Substitutions in a minibinder against a bacterial pentapeptide repeat-containing protein

The target is a bacterial pentapeptide repeat-containing protein.

Target sequence: MAENYSHQDMRGKDLSGKDLRGVDASYCHFEGANLEGANLSSGMLYGAYLTGANLTRARLRYVNMTYGELAGANLTDADLTGSILTGANMEGTILTGAILTDMIGYQPPEAEA

Starting binder: SEETKRVYKKIREFVHEKGSPLEEALKEFGEKVGLDEEEIEEIIEDRHGKLSEKVIKKILKAQ

The two are predicted to dock like this:
Amino acid sequence: MAENYSHQDMRGKDLSGKDLRGVDASYCHFEGANLEGANLSSGMLYGAYLTGANLTRARLRYVNMTYGELAGANLTDADLTGSILTGANMEGTILTGAILTDMIGYQPPEAEA
Amino acid sequence: SEETKRVYKKIREFVHEKGSPLEEALKEFGEKVGLDEEEIEEIIEDRHGKLSEKVIKKILKAQ
Repeated sequence: MAENYSHQDMRGKDLSGKDLRGVDASYCHFEGANLEGANLSSGMLYGAYLTGANLTRARLRYVNMTYGELAGANLTDADLTGSILTGANMEGTILTGAILTDMIGYQPPEAEA
Repeated sequence: SEETKRVYKKIREFVHEKGSPLEEALKEFGEKVGLDEEEIEEIIEDRHGKLSEKVIKKILKAQ
């Protein structure tokens, strides 16, 4: 059963390693949350607030992040395979080592890829 | 382009203000800025960040 975090306040929460596959996290507040190693694959995160979130090594395969707020989020070594980032705010997002295969809707700066 | 980035920023801000299901928010945005039904469908179905020049110009003229 997929969890429903839509519009929920998860700011600063420790969700590291958590299995959140298929989660409905539309408009969820993850500012400053620890999502290191969490599995969010197939999740719905459109409009989600991920500013400054720790997504190091998170699995974000085929995630809808359309119009998300990801400024300053740490996606080091995250797997973004097939994810949709159309209209997302990616200012200052850290993508070092991330897997960007088939990611759409965002073109990373050369220095960040 | 910079115009495209400004457009997506406008849409993103509106979507967050409404907080409704995405398609509903995008339709309301399009109506507010004067898009017709085809143009509204274009923003709803946009996955690759490639809005037509016509839609971009209409959105930037609004306000």

All structures and binding effects described here are predicted by computation, and none is measured.

The first candidate pairs I11L with R12V, and the prediction is a large loss for binding. In the binder's first helix, I11 rests against target Y67. R12 touches target Y67 and N89, forms a salt bridge with E69 and hydrogen bonds to the G87 backbone. The variant has no reliable pose. Valine cannot make those polar bonds, although neither substitution is tested alone here.

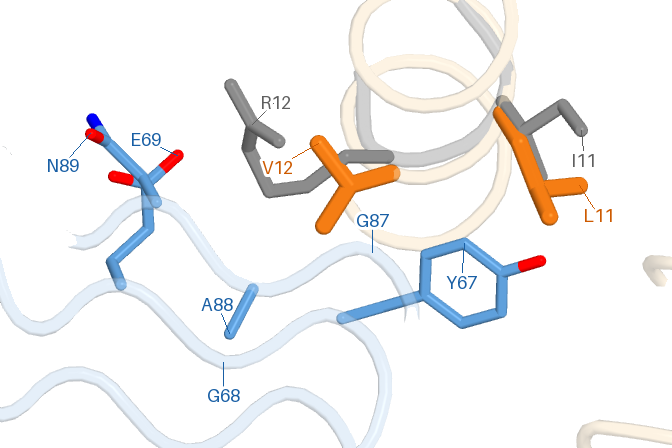
R12V and I11L, overlaid on the earlier pose near target Y67, E69 and G87, with old side chains gray, new ones orange and target residues blue. These views use one predicted model apiece and draw its polar contacts as dashes; the text follows the consensus of the predictions, so the two can differ.

Should the binder carry R12A, its predicted affinity falls sharply. No dependable complex emerges. Alanine suits a helix, so the likely cause is the loss of arginine's reach and charge at target E69 and G87.

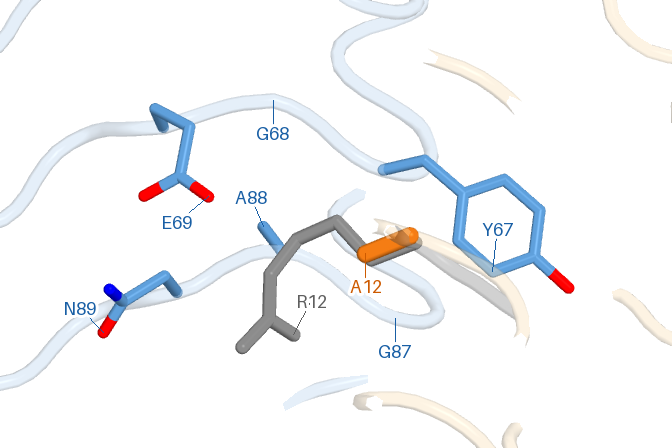
R12A overlaid on the earlier pose, near target E69, G87 and N89.

Once R12Q and G19Q are introduced, the binder is expected to bind much more loosely. Q12 keeps target Y67 and hydrogen bonds to E69 and the G68 backbone, but the salt bridge and G87 bond are gone. In the loop, Q19 retains glycine's backbone bond to target H7, touches Y27 and hydrogen bonds to Y49. Binder V15 also reaches target Y67. These additions apparently cannot replace the charge pair, though losing glycine may cost something too.

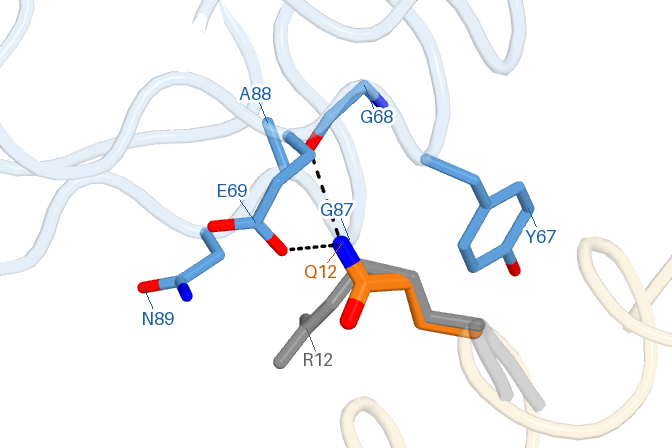
R12Q beside target Y67, G68 and E69.

With R47Q under evaluation, the binder is predicted to hold about as tightly as the running best. Both residues at this loop position lie against target I104 and bond to T86 through their own backbone, which suggests the charge is dispensable.

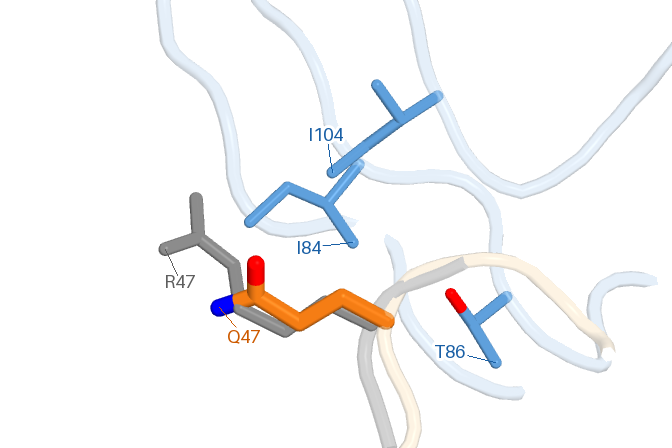
R47Q beside target I84, T86 and I104.

As modelled, Y8R is a loss for binding. In the first helix, arginine touches the same target residues as tyrosine: Y67, T86 and G87. A flat, rigid ring plausibly covers this patch better than a flexible, charged chain.

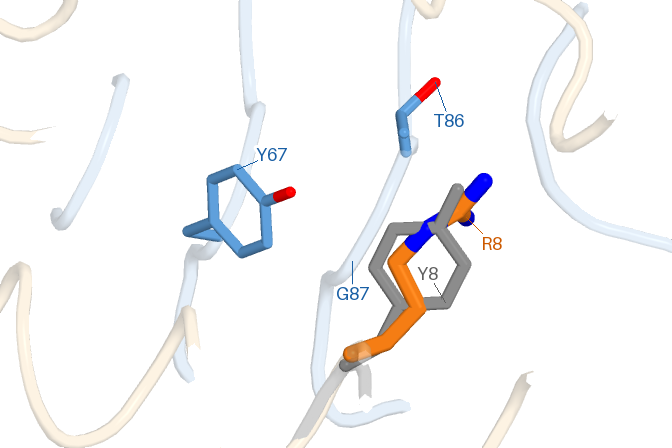
Y8R beside target Y67, T86 and G87.

If the binder carries R12M and S20Y, its computed affinity drops steeply, and its placement is uncertain. Methionine is long but cannot form a salt bridge with target E69. Tyrosine adds bulk to the loop where S20 bonds through its backbone to target Y27. Losing R12 could be enough, so the effect of S20Y is unknown.

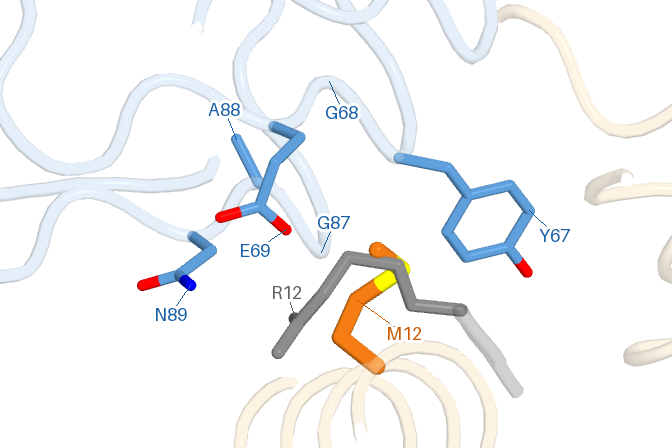
R12M near target Y67, E69 and G87.

With V15H and H48L in place, the binder is predicted to bind far more loosely. V15, in the first helix, sits against target Y27, and the loop residue H48 against target I104. The variant yields no trustworthy pose, so contacts cannot show whether the larger, polar residue at 15 or the lost ring at 48 is responsible.

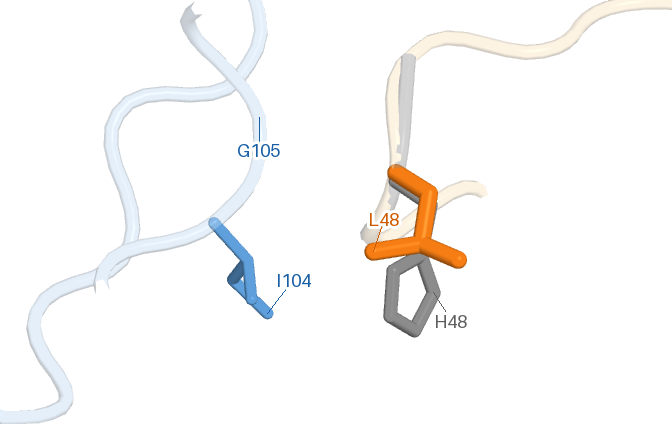
H48L overlaid on the earlier pose, near target I104 and G105.

The next candidate, R12I with G19P, is modelled as a much looser binder than the running best, with no settled pose. Isoleucine offers target E69 no polar partner. Proline restricts the backbone where binder G19 bonds to target H7, which may add to the damage.

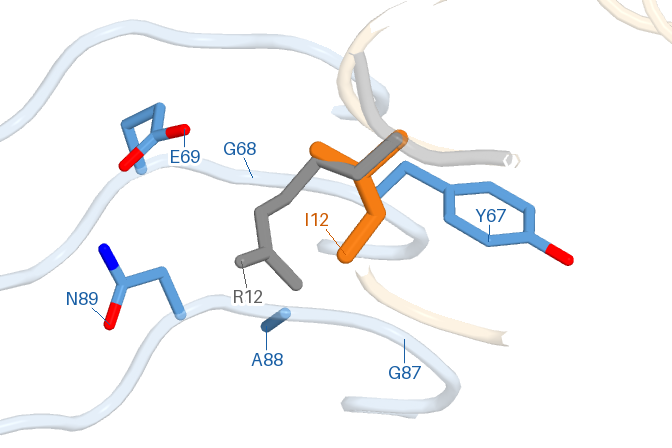
R12I overlaid on the earlier pose, near target E69, G87 and N89.

By prediction, L26V with D46L is a large loss for binding. In the second helix, L26 leans on target Y67, which the shorter valine only grazes. The loop residue D46 hardly reaches target T86, whereas L46 lies against T66 and T86 and makes a backbone bond to T86. Meanwhile, binder L22 loses target T66, R47 loses its T86 bond and H48 leaves I104. The loop's new contacts seem to displace old ones, though the two substitutions cannot be separated.

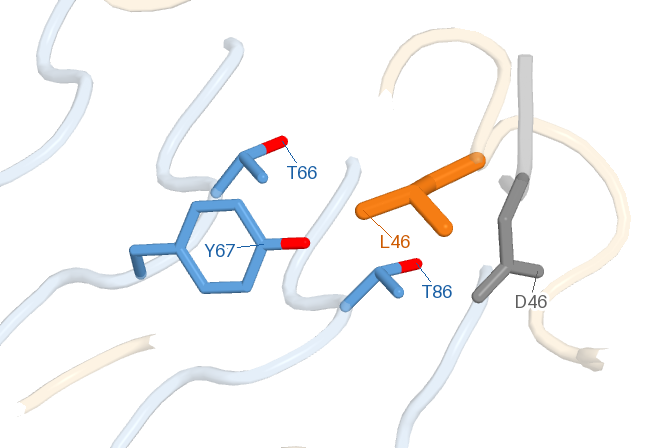
D46L beside target T66, Y67 and T86.

Should the binder carry R47M, its affinity is expected to hold about steady. Methionine keeps the backbone bond to target T86 and the contact with I104, and adds I84. A nonpolar chain suits these isoleucines chemically, but brings no clear benefit.

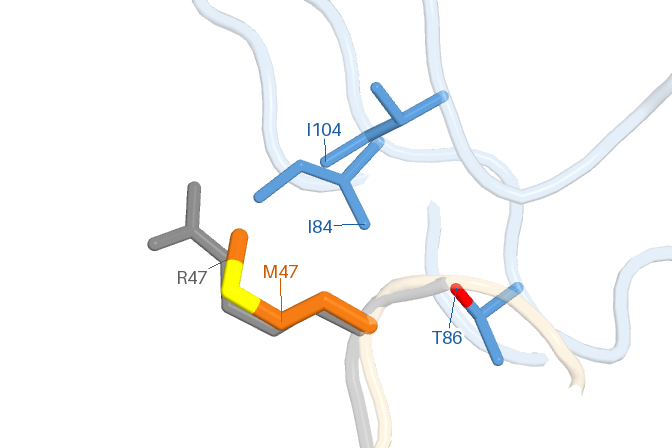
R47M beside target I84, T86 and I104.

Once I11L and D46E are made together, the binder is predicted to bind more tightly. L11 rests on target Y67 as isoleucine does, and E46, like aspartate, only brushes target T86. Binder V15 gains target Y67, while L22 loses T66. Leucine favors helices and may help seat the first helix, but neither substitution can be credited alone. Both carry forward in the new running best. The first candidate's result now points more toward R12V than I11L.

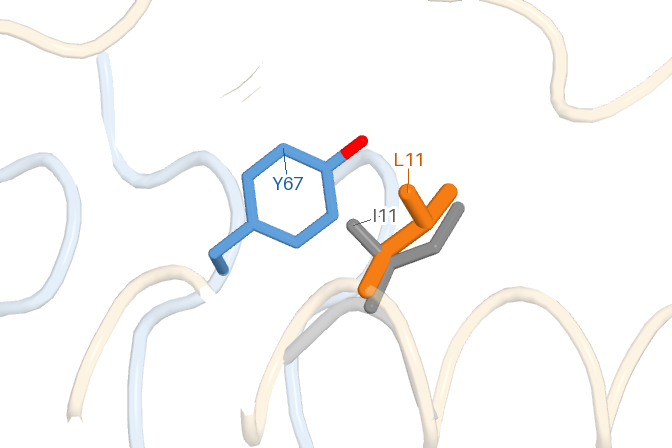
I11L beside target Y67.

When R12Q and R47I are evaluated, the result is a far looser predicted binder than the running best. In that design, R47 touches target I84 and keeps its backbone bond to T86. The variant cannot be placed reliably. Glutamine again removes the charge facing target E69, which obscures any effect of isoleucine.

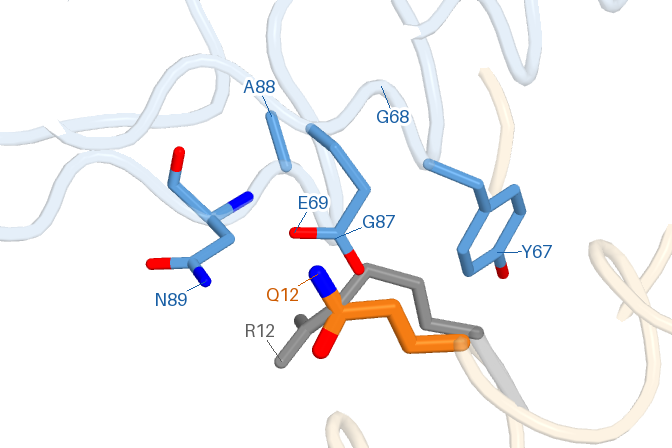
R12Q overlaid on the earlier pose, near target Y67, E69 and G87.

The calculations make R12E a large loss for binding, with no credible pose. Glutamate would put a negative charge opposite target E69, probably turning attraction into repulsion.

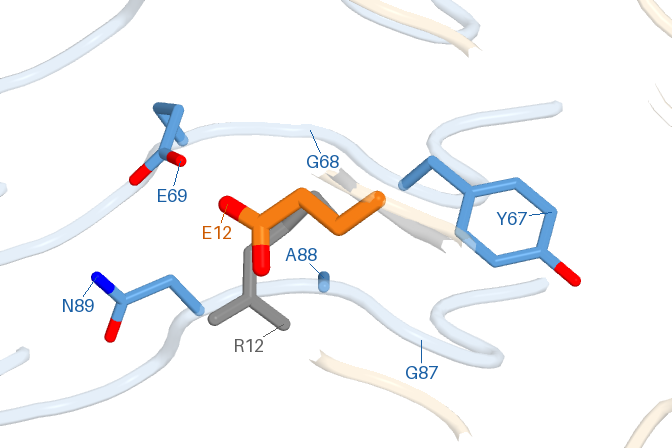
R12E overlaid on the earlier pose, near target E69, G87 and N89.

If the binder takes on Y8R and H16Y, its predicted affinity falls a long way. H16, in the first helix, nestles among target Y27, G47, Y49 and E69, hydrogen bonding to the backbones of G47 and Y67. No convincing complex forms. Y8R is already unfavorable alone, and tyrosine at 16 is probably too large to reproduce histidine's bonds.

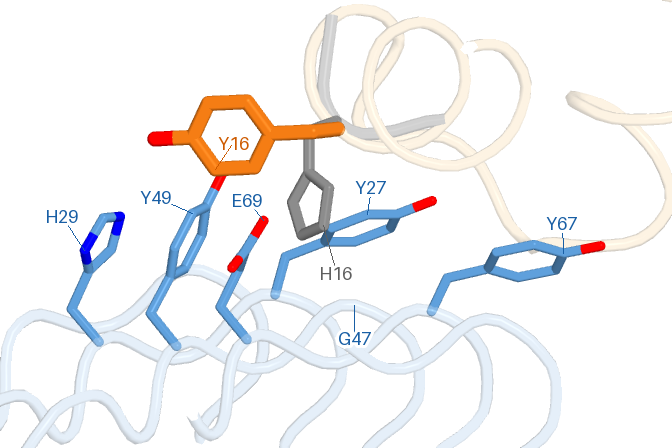
H16Y overlaid on the earlier pose, near target Y27, G47, Y49 and Y67.

With Y8Q and R12K, the binder is expected to bind much more loosely, and its pose is unresolved. Glutamine removes the ring lying against target Y67, T86 and G87. Lysine keeps the charge but lacks arginine's broad guanidinium group, which engages both target E69 and G87. Positive charge may not suffice, although Y8Q confounds that reading.

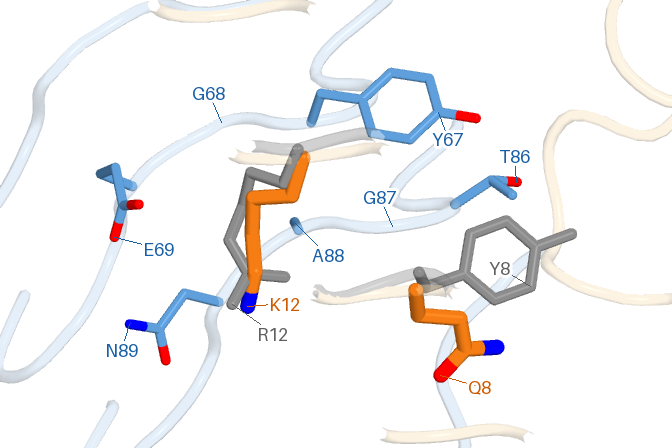
R12K and Y8Q overlaid on the earlier pose, near target Y67, E69, T86 and G87.

Evaluated alone, L11F gives a far looser computed binder than the running best. The leucine touches target Y67, while the phenylalanine variant finds no reliable placement. The ring may be too bulky for the space beside that tyrosine.

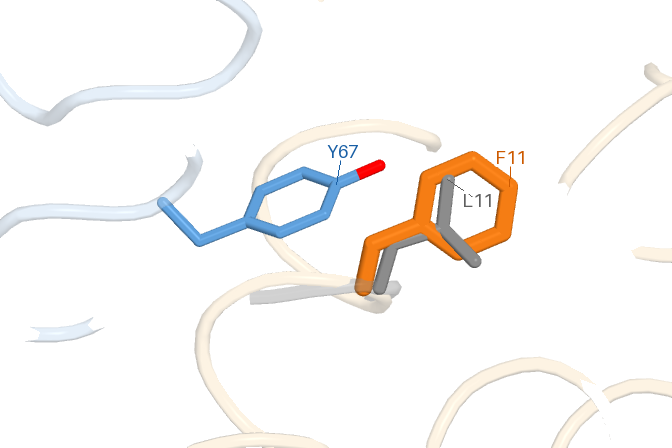
L11F near target Y67.

In the model, L11V with R47V is a large loss for binding. V11 still meets target Y67, and V47 keeps target I84 and the T86 backbone bond while adding I104. The contacts do not explain the loss. Shorter, branched side chains could pack less fully or strain the backbone, at either position.

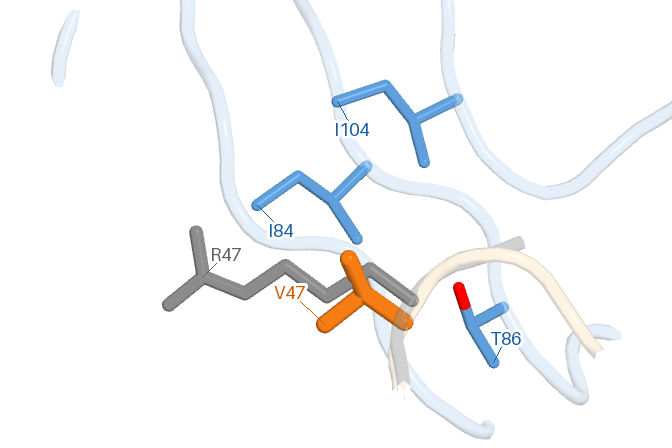
R47V beside target I84, T86 and I104.

Should the binder carry L26M, its predicted affinity rises. Methionine only skims target Y67, where leucine makes firmer contact. However, binder V15 now touches target Y46, and S20 and L22 gain backbone hydrogen bonds to it. Valine at 26 also eases off Y67 without such gains, so the benefit may come from the flexible methionine letting the nearby loop settle against target Y46. L26M carries forward into the running best.

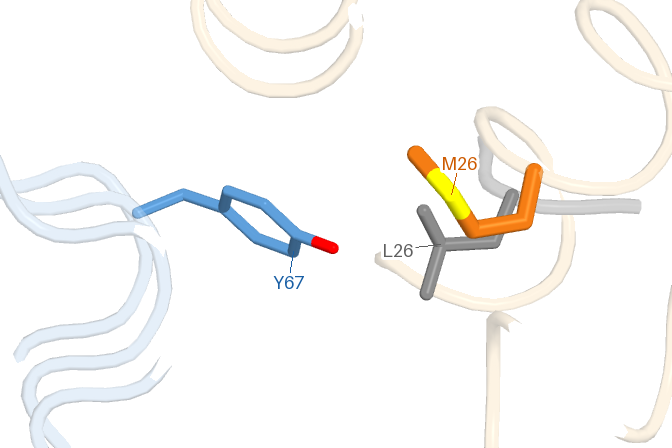
L26M near target Y67.

Once A25Y is introduced, the binder is predicted to bind far more loosely. A25, in the second helix, just grazes target Y46, and tyrosine makes no lasting target contact. Binder P21 gains target Y46, but V15 loses Y27 and Y46, and H16 loses E69. The added bulk appears to unseat the first helix.

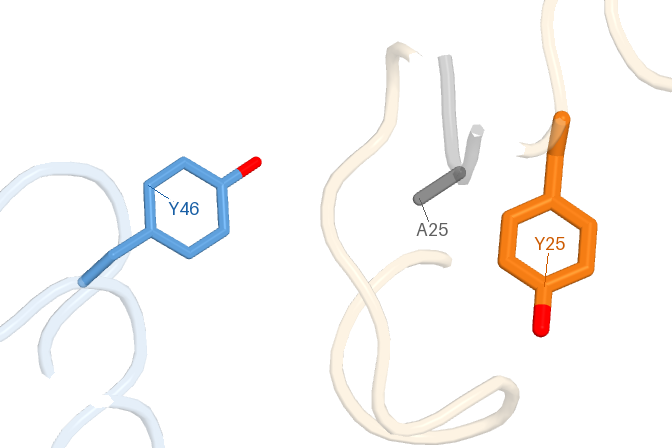
A25Y near target Y46.

The best design overall carries I11L, L26M and D46E. It is predicted to bind far better than the starting binder, with a confidently modelled interface.

Final binder: SEETKRVYKKLREFVHEKGSPLEEAMKEFGEKVGLDEEEIEEIIEERHGKLSEKVIKKILKAQ

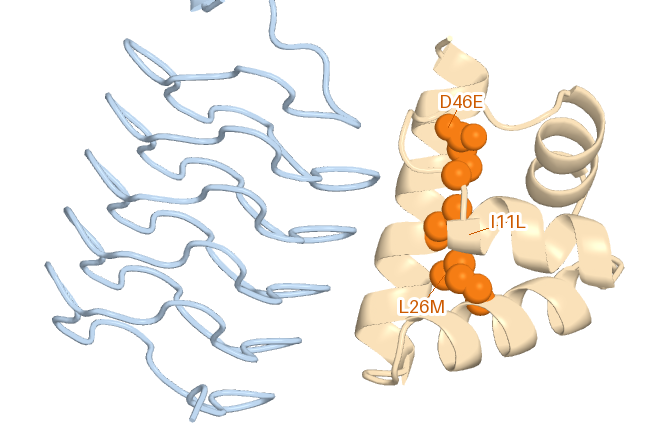
The final complex, with the target pale blue, the binder pale orange and the substituted side chains as orange spheres.

The predictions favor a first helix laid across target Y67, with arginine at binder position 12 reaching target E69 and the G87 backbone. Every candidate that replaces this arginine fares far worse. They also favor tyrosine at 8 against target Y67, T86 and G87, and a medium aliphatic residue at 11, leucine in the best design. V15 among the target's tyrosines and H16 bonding to the target's backbone are worth keeping, though each is replaced only in a paired substitution.

Around target Y27 and Y46, the predictions favor backbone bonds from binder S20 and L22, supported by methionine at 26 and a small residue at 25. Binder position 47 bonds to target T86 through its backbone and accepts arginine, glutamine or methionine, while H48 covers target I104. The changes to avoid are losing R12, putting arginine at 8 and adding aromatic bulk at 11 or 25. Valine at 11, 26 or 47 and leucine at 46 also warrant caution, although they appear only in pairs.